# A nanobody interface with ketosteroid isomerase

The target is ketosteroid isomerase from Acinetobacter.

Target sequence: MDEDLIRDLENQRFQAILNKDYLTFRNLCHSSLHYMHSNGIADNLDSYIQKCETNFYQYQWIKHPIDKIEFFNNCAFVFGEMQAELLINSIPKQLDNKTLSIWIKDQTSWKFYAFQPTSKA

Starting nanobody, numbered sequentially like the target: EVQLVESGGGVVQPGGSLRLSCAASGFTFSKYTMSWVRQAPGKGPEWVSSIFALRGTILYADSVKGRFTISRDNSKNTLYLQMNSLRPEDTALYYCAKENEDYPSFEYSSQGTLVTVSS

In silico complex, binder last:
Amino acid sequence: MDEDLIRDLENQRFQAILNKDYLTFRNLCHSSLHYMHSNGIADNLDSYIQKCETNFYQYQWIKHPIDKIEFFNNCAFVFGEMQAELLINSIPKQLDNKTLSIWIKDQTSWKFYAFQPTSKA
Amino acid sequence: EVQLVESGGGVVQPGGSLRLSCAASGFTFSKYTMSWVRQAPGKGPEWVSSIFALRGTILYADSVKGRFTISRDNSKNTLYLQMNSLRPEDTALYYCAKENEDYPSFEYSSQGTLVTVSS
Repeated sequence: MDEDLIRDLENQRFQAILNKDYLTFRNLCHSSLHYMHSNGIADNLDSYIQKCETNFYQYQWIKHPIDKIEFFNNCAFVFGEMQAELLINSIPKQLDNKTLSIWIKDQTSWKFYAFQPTSKA
Repeated sequence: EVQLVESGGGVVQPGGSLRLSCAASGFTFSKYTMSWVRQAPGKGPEWVSSIFALRGTILYADSVKGRFTISRDNSKNTLYLQMNSLRPEDTALYYCAKENEDYPSFEYSSQGTLVTVSS
């Protein structure tokens, strides 16, 4: 079922970042990726990878449970959470967010297209 | 209002030890990552150590690894820094800092505690 595939892909994109496997991450992503951060900063595919490669983002761990997945046309909407501890430019930061990840089916494969976190109150 | 009050600084000989404390109030202490930052005379701020709240991950600057130990007591709203094998280059004004909710930055609220390492 496509739901199990999307769950696996969402896990793979997080694991790729944690494992510093940026080739895998890039291959999972749509070239027009919109990666938002809970502080309102936006990255695209190249800028997010560059920040990870240069240790601007240094994730110590990420927990990313999925609440539900909804499909509409060639899009999958992954509603979940993201908890993390990381350094941003050598400054420690904790994340405790509600999240939306959007995957788009591009011909025969699903590509990670957009990510929007929102800080829990 | 957030209040952070450092204590435990002083003058010590090289090789000596000091224990810094930071009493916190005005926020839910256990919820936030806490850090020690130091500023040597004529230099910019230098991050020393952090202890995260969610899983309690501890990080140190390379310059202090193996010599300094950060800890926290959430029941007393207190952050600690045990400094052993002190060196002259550890001379600085030491601040505790609270994680900023909105931006990746440090939130300070006091004047720090001075550590002087000299013969």

All structures and binding changes described here are computed rather than measured.

## The strand carrying target Lys93 and Gln94

For the variant combining binder Ala53 to Lys, Thr57 to His, Glu99 to Phe and Asn100 to Asp, predicted binding is worse. In the parent sequence, Glu99 forms a salt bridge with target Lys93, which phenylalanine cannot supply. That loss may matter, but the variant has no reliable pose to confirm it.

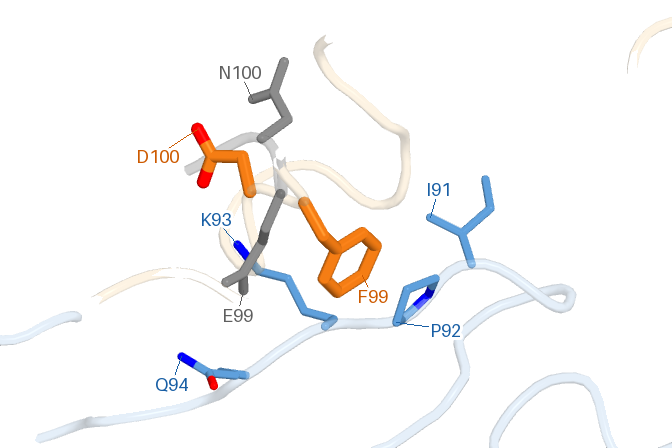
Binder Glu99 to Phe and Asn100 to Asp are overlaid on the parent pose near target Lys93 and Gln94, with old side chains gray, new ones orange and target residues blue. Dashes in these pictures mark polar contacts in a single prediction; some don't hold up in repeat predictions, and the text doesn't count them.

Incorporating Leu59 to Tyr and Asp102 to Trp is expected to reduce affinity. Binder Leu59 rests against target Gln60 and Leu87, while Asp102 only grazes the target. The larger rings may fit poorly, though their placement is uncertain.

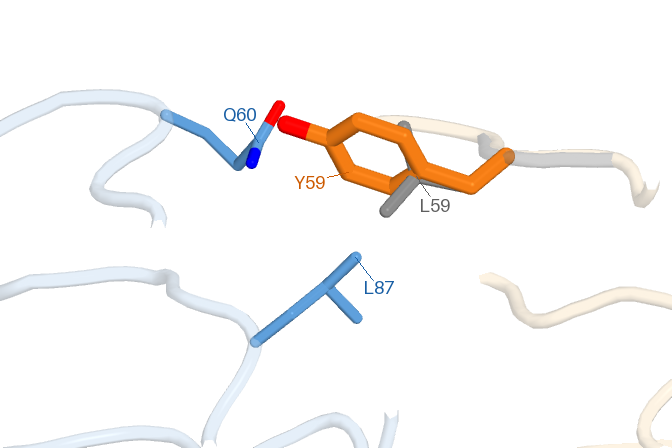
Leu59 to Tyr is overlaid on the parent pose beside target Gln60 and Leu87.

## Around target Pro92 and Glu85

After Ser35 to Asp and Phe52 to Leu, modelled binding deteriorates. The binder's Phe52 ring spans target Glu85, Pro92 and Gln94. Leucine offers less surface and aspartate may introduce a partly buried charge, but no dependable structure distinguishes these explanations.

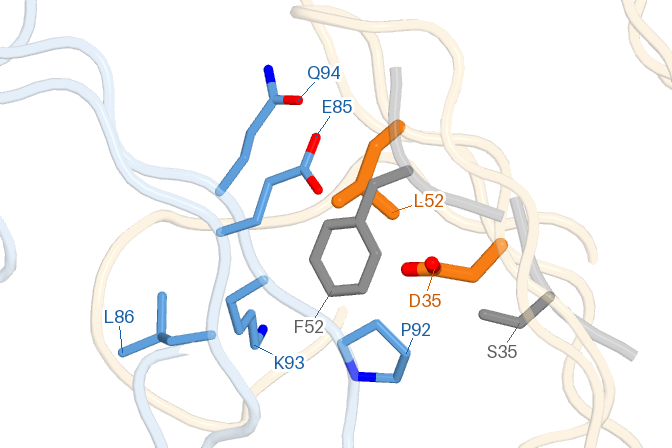
Phe52 to Leu and Ser35 to Asp appear with target Glu85, Pro92 and Gln94.

According to the prediction, the variant with Thr33 to Ser and Leu54 to Arg binds worse than the parent sequence. Binder Thr33 hydrogen-bonds to target Gln94, and binder Leu54 lies against target Trp61, Glu85 and Gln94. The new contacts are unresolved. Serine keeps a hydroxyl, so the charged arginine is the more drastic change and the likelier cause.

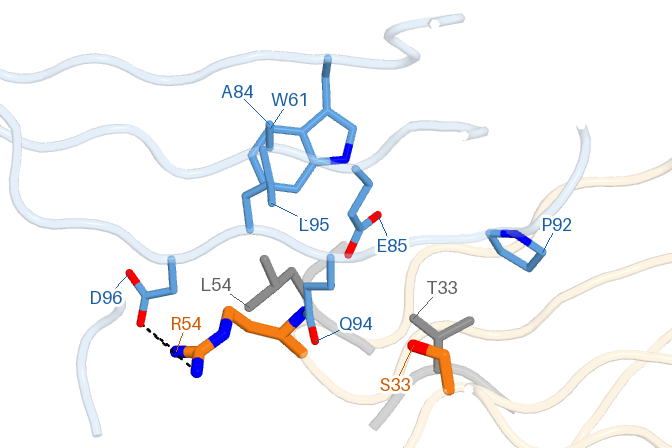
Leu54 to Arg and Thr33 to Ser appear with target Trp61, Glu85, Pro92 and Gln94.

For the variant with Phe52 to His, Glu99 to His, Pro104 to Leu and Phe106 to Met, the computed interface is weaker. Both parent phenylalanines contact target Pro92, and Glu99 supplies the salt bridge. Packing and charge pairing may suffer together, although no clear pose emerges.

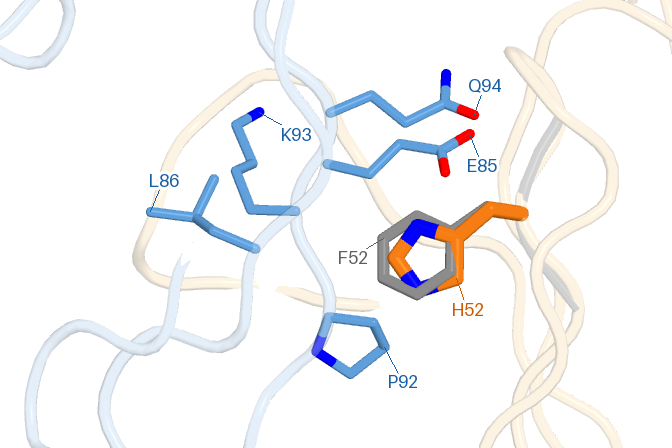
Phe52 to His is overlaid on the parent pose near target Glu85, Pro92 and Gln94.

Incorporating Phe52 to Thr and Ser105 to Ile lowers predicted affinity. Binder Ser105 only brushes target Ile91, so loss of the well-engaged ring is the more plausible cause. The variant's own contacts remain unknown.

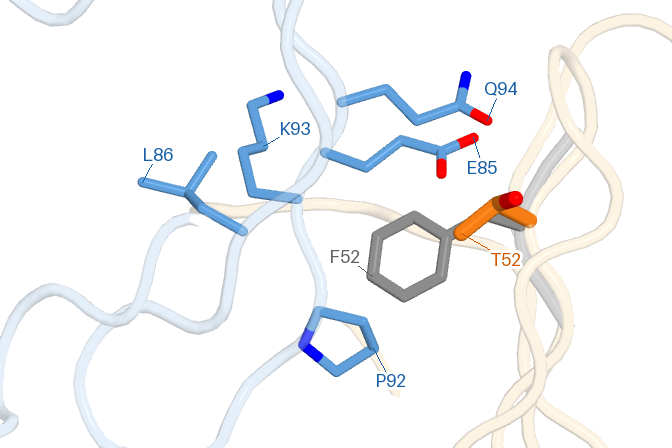
Phe52 to Thr is overlaid on the parent pose near target Glu85, Pro92 and Gln94.

## Backbone contacts and the target Trp61 edge

After Asn100 to Trp and Glu101 to Asp, computed binding declines. Both parent residues make backbone hydrogen bonds with target Lys93. Side chains can disturb such bonds by reshaping a loop, but without a trustworthy pose this is conjecture.

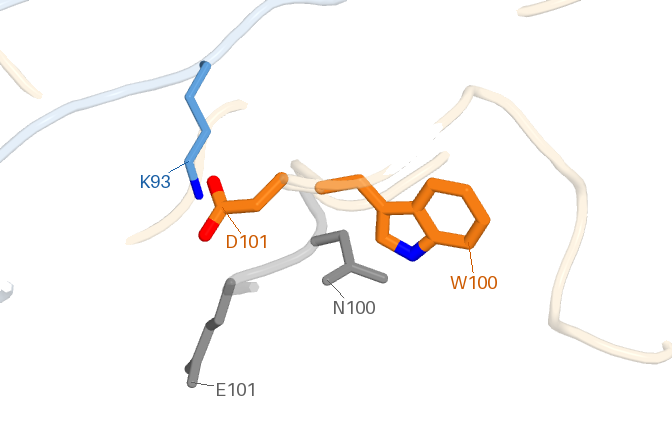
Glu101 to Asp and Asn100 to Trp are overlaid on the parent pose beside target Lys93.

The variant with Tyr32 to Ile, Ser35 to Tyr, Ala53 to Thr and Leu54 to Phe is predicted to bind worse than the parent sequence. Binder Ala53 and Leu54 make backbone hydrogen bonds with target Gln94. Three side chains grow at once, which may cause crowding, though the resulting geometry is undetermined.

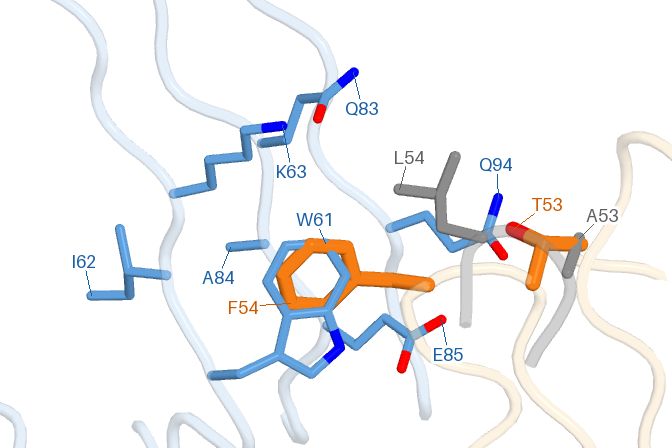
Leu54 to Phe and Ala53 to Thr are overlaid on the parent pose near target Trp61, Glu85 and Gln94.

For the variant with Arg55 to Leu and Pro104 to Gln, the modelled interface binds worse. Binder Arg55 leans on target Trp61, and binder Pro104 on target Ile88 and Ile91. The variant cannot be placed reliably, but polar glutamine seems a poor partner for two isoleucines.

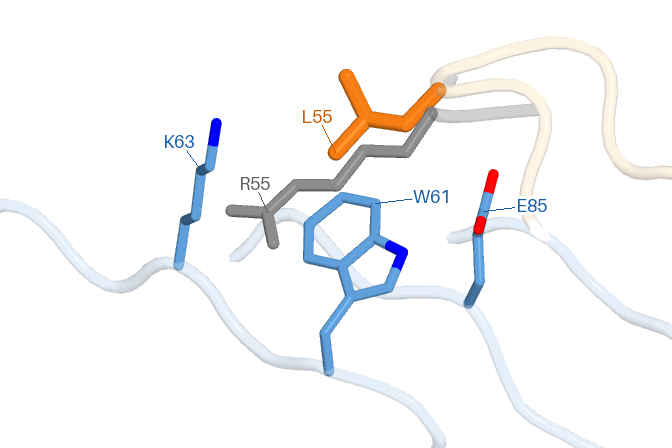
Arg55 to Leu appears with target Trp61, Lys63 and Glu85.

Incorporating Thr33 to Gln, Arg55 to Glu, Asp102 to Leu and Phe106 to Met is expected to reduce affinity. Binder Arg55 makes a backbone hydrogen bond with target Glu85, so glutamate here could meet repulsion. Four replacements and an uncertain pose leave the cause open.

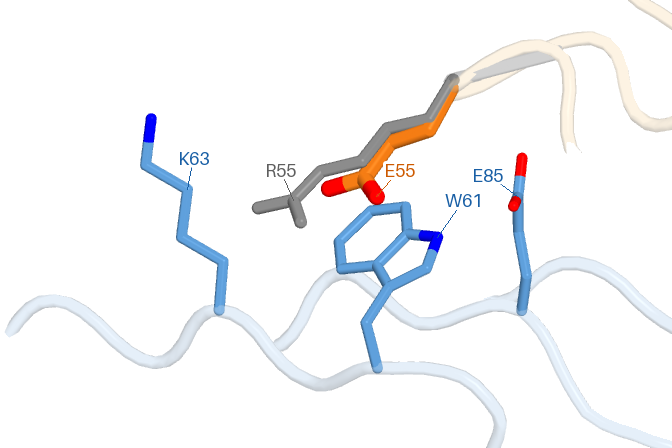
Arg55 to Glu is overlaid on the parent pose beside target Trp61, Lys63 and Glu85.

## The nonpolar patch at target Ile88, Ile91 and Pro92

After Ser50 to Arg, Phe52 to Tyr, Pro104 to Glu and Ser105 to Arg, predicted binding deteriorates. Three charges replace small residues that touch this nonpolar patch. Stripping water from them is probably costly, though no credible complex shows where they lie.

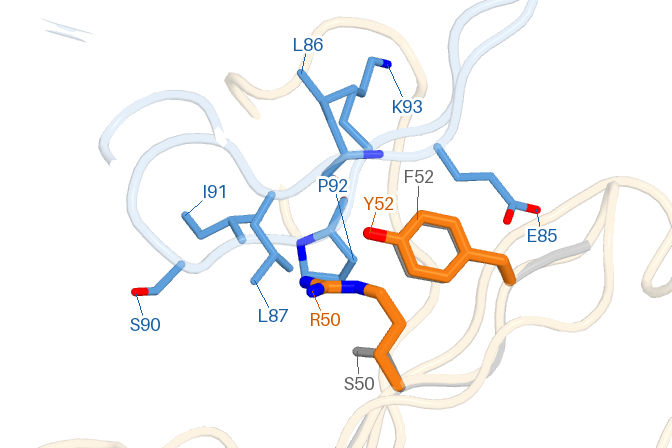
Phe52 to Tyr and Ser50 to Arg are overlaid on the parent pose near target Glu85, Leu87 and Pro92.

According to the prediction, the variant with Thr33 to Ser, Thr57 to Gln, Asn100 to Tyr and Pro104 to Glu binds worse than the parent sequence, which is still the starting nanobody. The hydrogen bond from binder Thr57 to target Glu85 is at risk, and glutamate again would face the isoleucines. The pose is too uncertain to confirm either problem.

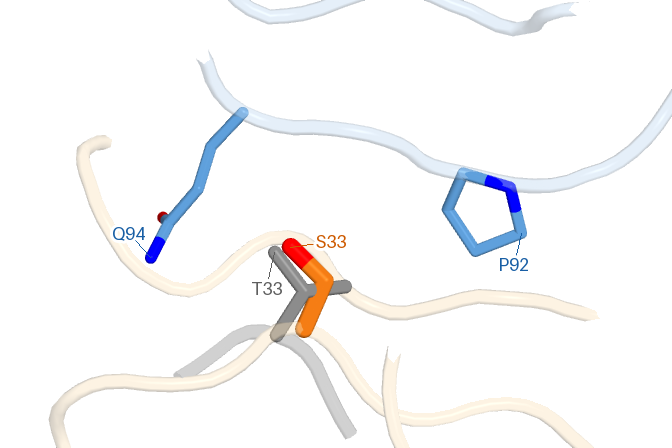
Thr33 to Ser appears with target Pro92 and Gln94.

For the variant with Ala53 to Val, Asp102 to His, Tyr103 to Asp and Pro104 to Ile, predicted binding is better, and all four replacements enter the parent sequence. Binder Val53 keeps the backbone hydrogen bond with target Gln94 and adds packing against it. Binder Ile104 maintains contact with both target isoleucines, Asp103 lightly touches target Lys93, and His102 has no consistent partner.

Elsewhere, binder Trp47 meets target Leu87, while binder Lys31 and Glu101 lose backbone hydrogen bonds and Glu99 loses packing against target Lys93. Better nonpolar fit may outweigh these losses, but no single replacement can take the credit.

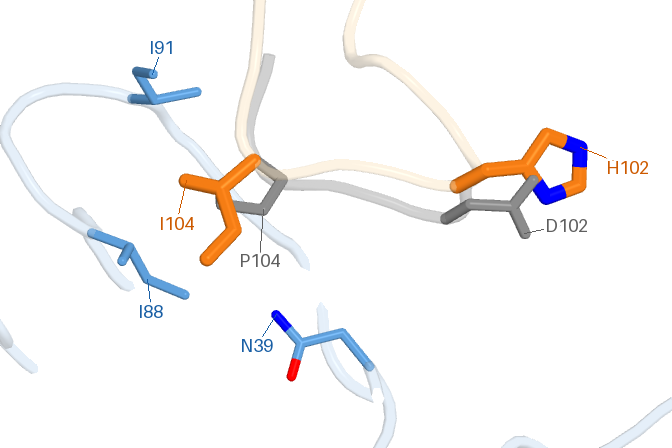
Pro104 to Ile and Asp102 to His appear with target Asn39, Ile88 and Ile91.

## The binder loops flanking target Gln94

Incorporating Val53 to Leu, Arg55 to Ser, Leu59 to Lys and Asn100 to Pro is expected to reduce affinity sharply. Serine removes a positive charge near target Lys63, but also the long side chain resting on target Trp61. Lysine brings charge toward target Leu87, and proline may distort the backbone that binds target Lys93. With no reliable pose, these effects cannot be separated, and the parent sequence stands.

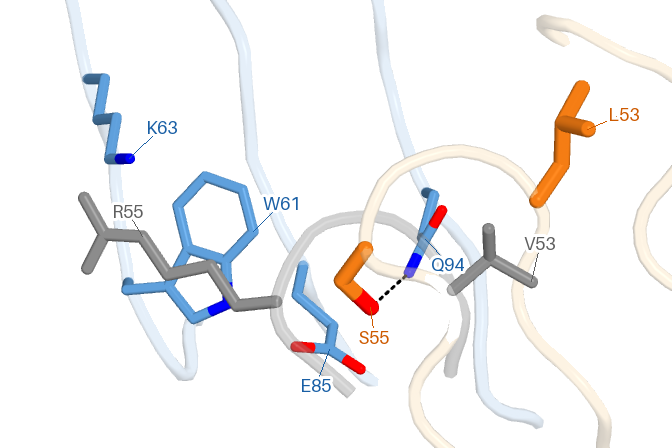
Arg55 to Ser and Val53 to Leu appear with target Trp61, Lys63, Glu85 and Gln94.

After Tyr32 to Phe and Thr33 to Ser, modelled binding improves greatly, and both replacements are carried forward. Binder Phe32 contacts target Ala121, whereas tyrosine had no steady partner. Binder Ser33 only skims target Gln94, giving up threonine's hydrogen bond and its packing against target Pro92 and Gln94.

The whole binder shifts. Its Trp47 moves from target Leu87 to Pro92, its Phe52 trades target Leu86 for Lys93, its Leu54 gains target Gln83, and its Ser50 leaves target Pro92. Trimming a hydroxyl and a methyl group apparently permits a better overall seating. Ser33 also occurs in two weaker variants, so the gain belongs to the pair in this background.

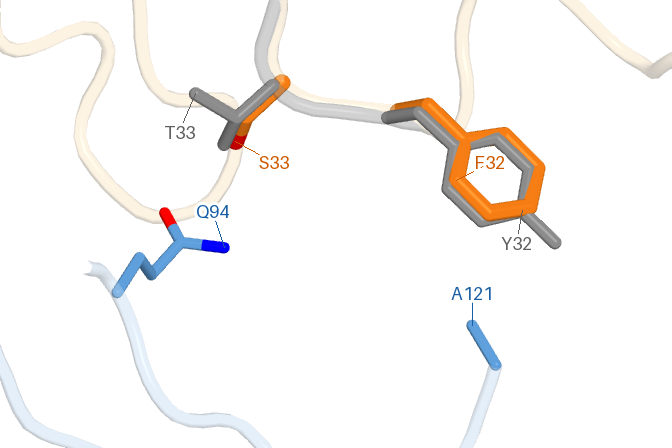
Thr33 to Ser and Tyr32 to Phe appear with target Gln94 and Ala121, with the earlier binder overlaid on the new pose.

According to the prediction, the variant with Phe32 to Tyr, Ser33 to Ala, Val53 to Ala and His102 to Asp binds worse than the parent sequence. In the reseated parent, His102 nestles against target His37, Asn39, Tyr57 and Ile88, whereas aspartate merely grazes target Asn39 and Lys93. Binder Tyr32 loses target Ala121, and several contacts revert as the pose shifts. Binder Ala33 gains packing against target Pro92 and Gln94, apparently too little to compensate.

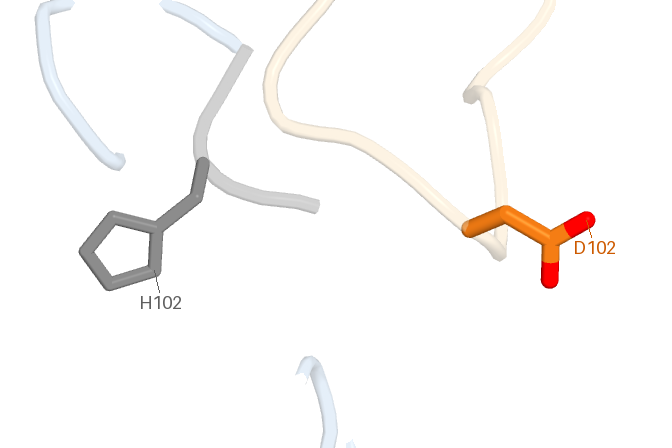
His102 to Asp is shown with the earlier binder overlaid on the new pose and no target residue near enough to draw.

## The interface as a whole

The best design carries Tyr32 to Phe, Thr33 to Ser, Ala53 to Val, Asp102 to His, Tyr103 to Asp and Pro104 to Ile. It is predicted to bind far better than the starting nanobody, with moderate confidence in its modelled interface.

Final sequence: EVQLVESGGGVVQPGGSLRLSCAASGFTFSKFSMSWVRQAPGKGPEWVSSIFVLRGTILYADSVKGRFTISRDNSKNTLYLQMNSLRPEDTALYYCAKENEHDISFEYSSQGTLVTVSS

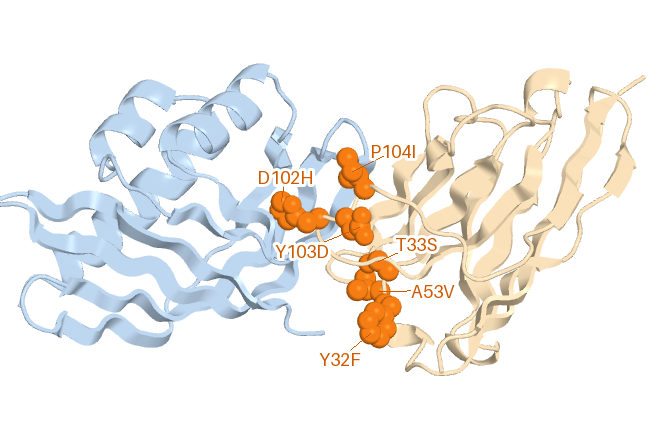
The final complex shows the target in pale blue and the binder in pale orange, with replaced side chains as orange spheres.

The predictions favor a binder that holds target Lys93 and Gln94 through backbone hydrogen bonds from positions 53, 54, 100 and 103, with an acidic residue at 99 pairing with the lysine. They also favor nonpolar cover nearby: binder Trp47, Phe52 and Leu59 on target Pro92, binder Ile104 and Phe106 on target Ile91, and valine and leucine at binder positions 53 and 54.

Around this core, the preferred design pairs Phe32 with a small Ser33 and sets the His102 ring against target His37 and Tyr57. Polar side chains complete it, with binder Thr57 hydrogen-bonding to target Glu85 and binder Glu101 to target Ser38, Asn97 and Ser119.

The predictions disfavor variants that replace binder Phe52, Leu54, Arg55, Glu99 or Asn100, or that put polar or charged groups against the target's isoleucine patch. Because every variant changes several residues, these preferences apply to combinations and remain inferences for any single position.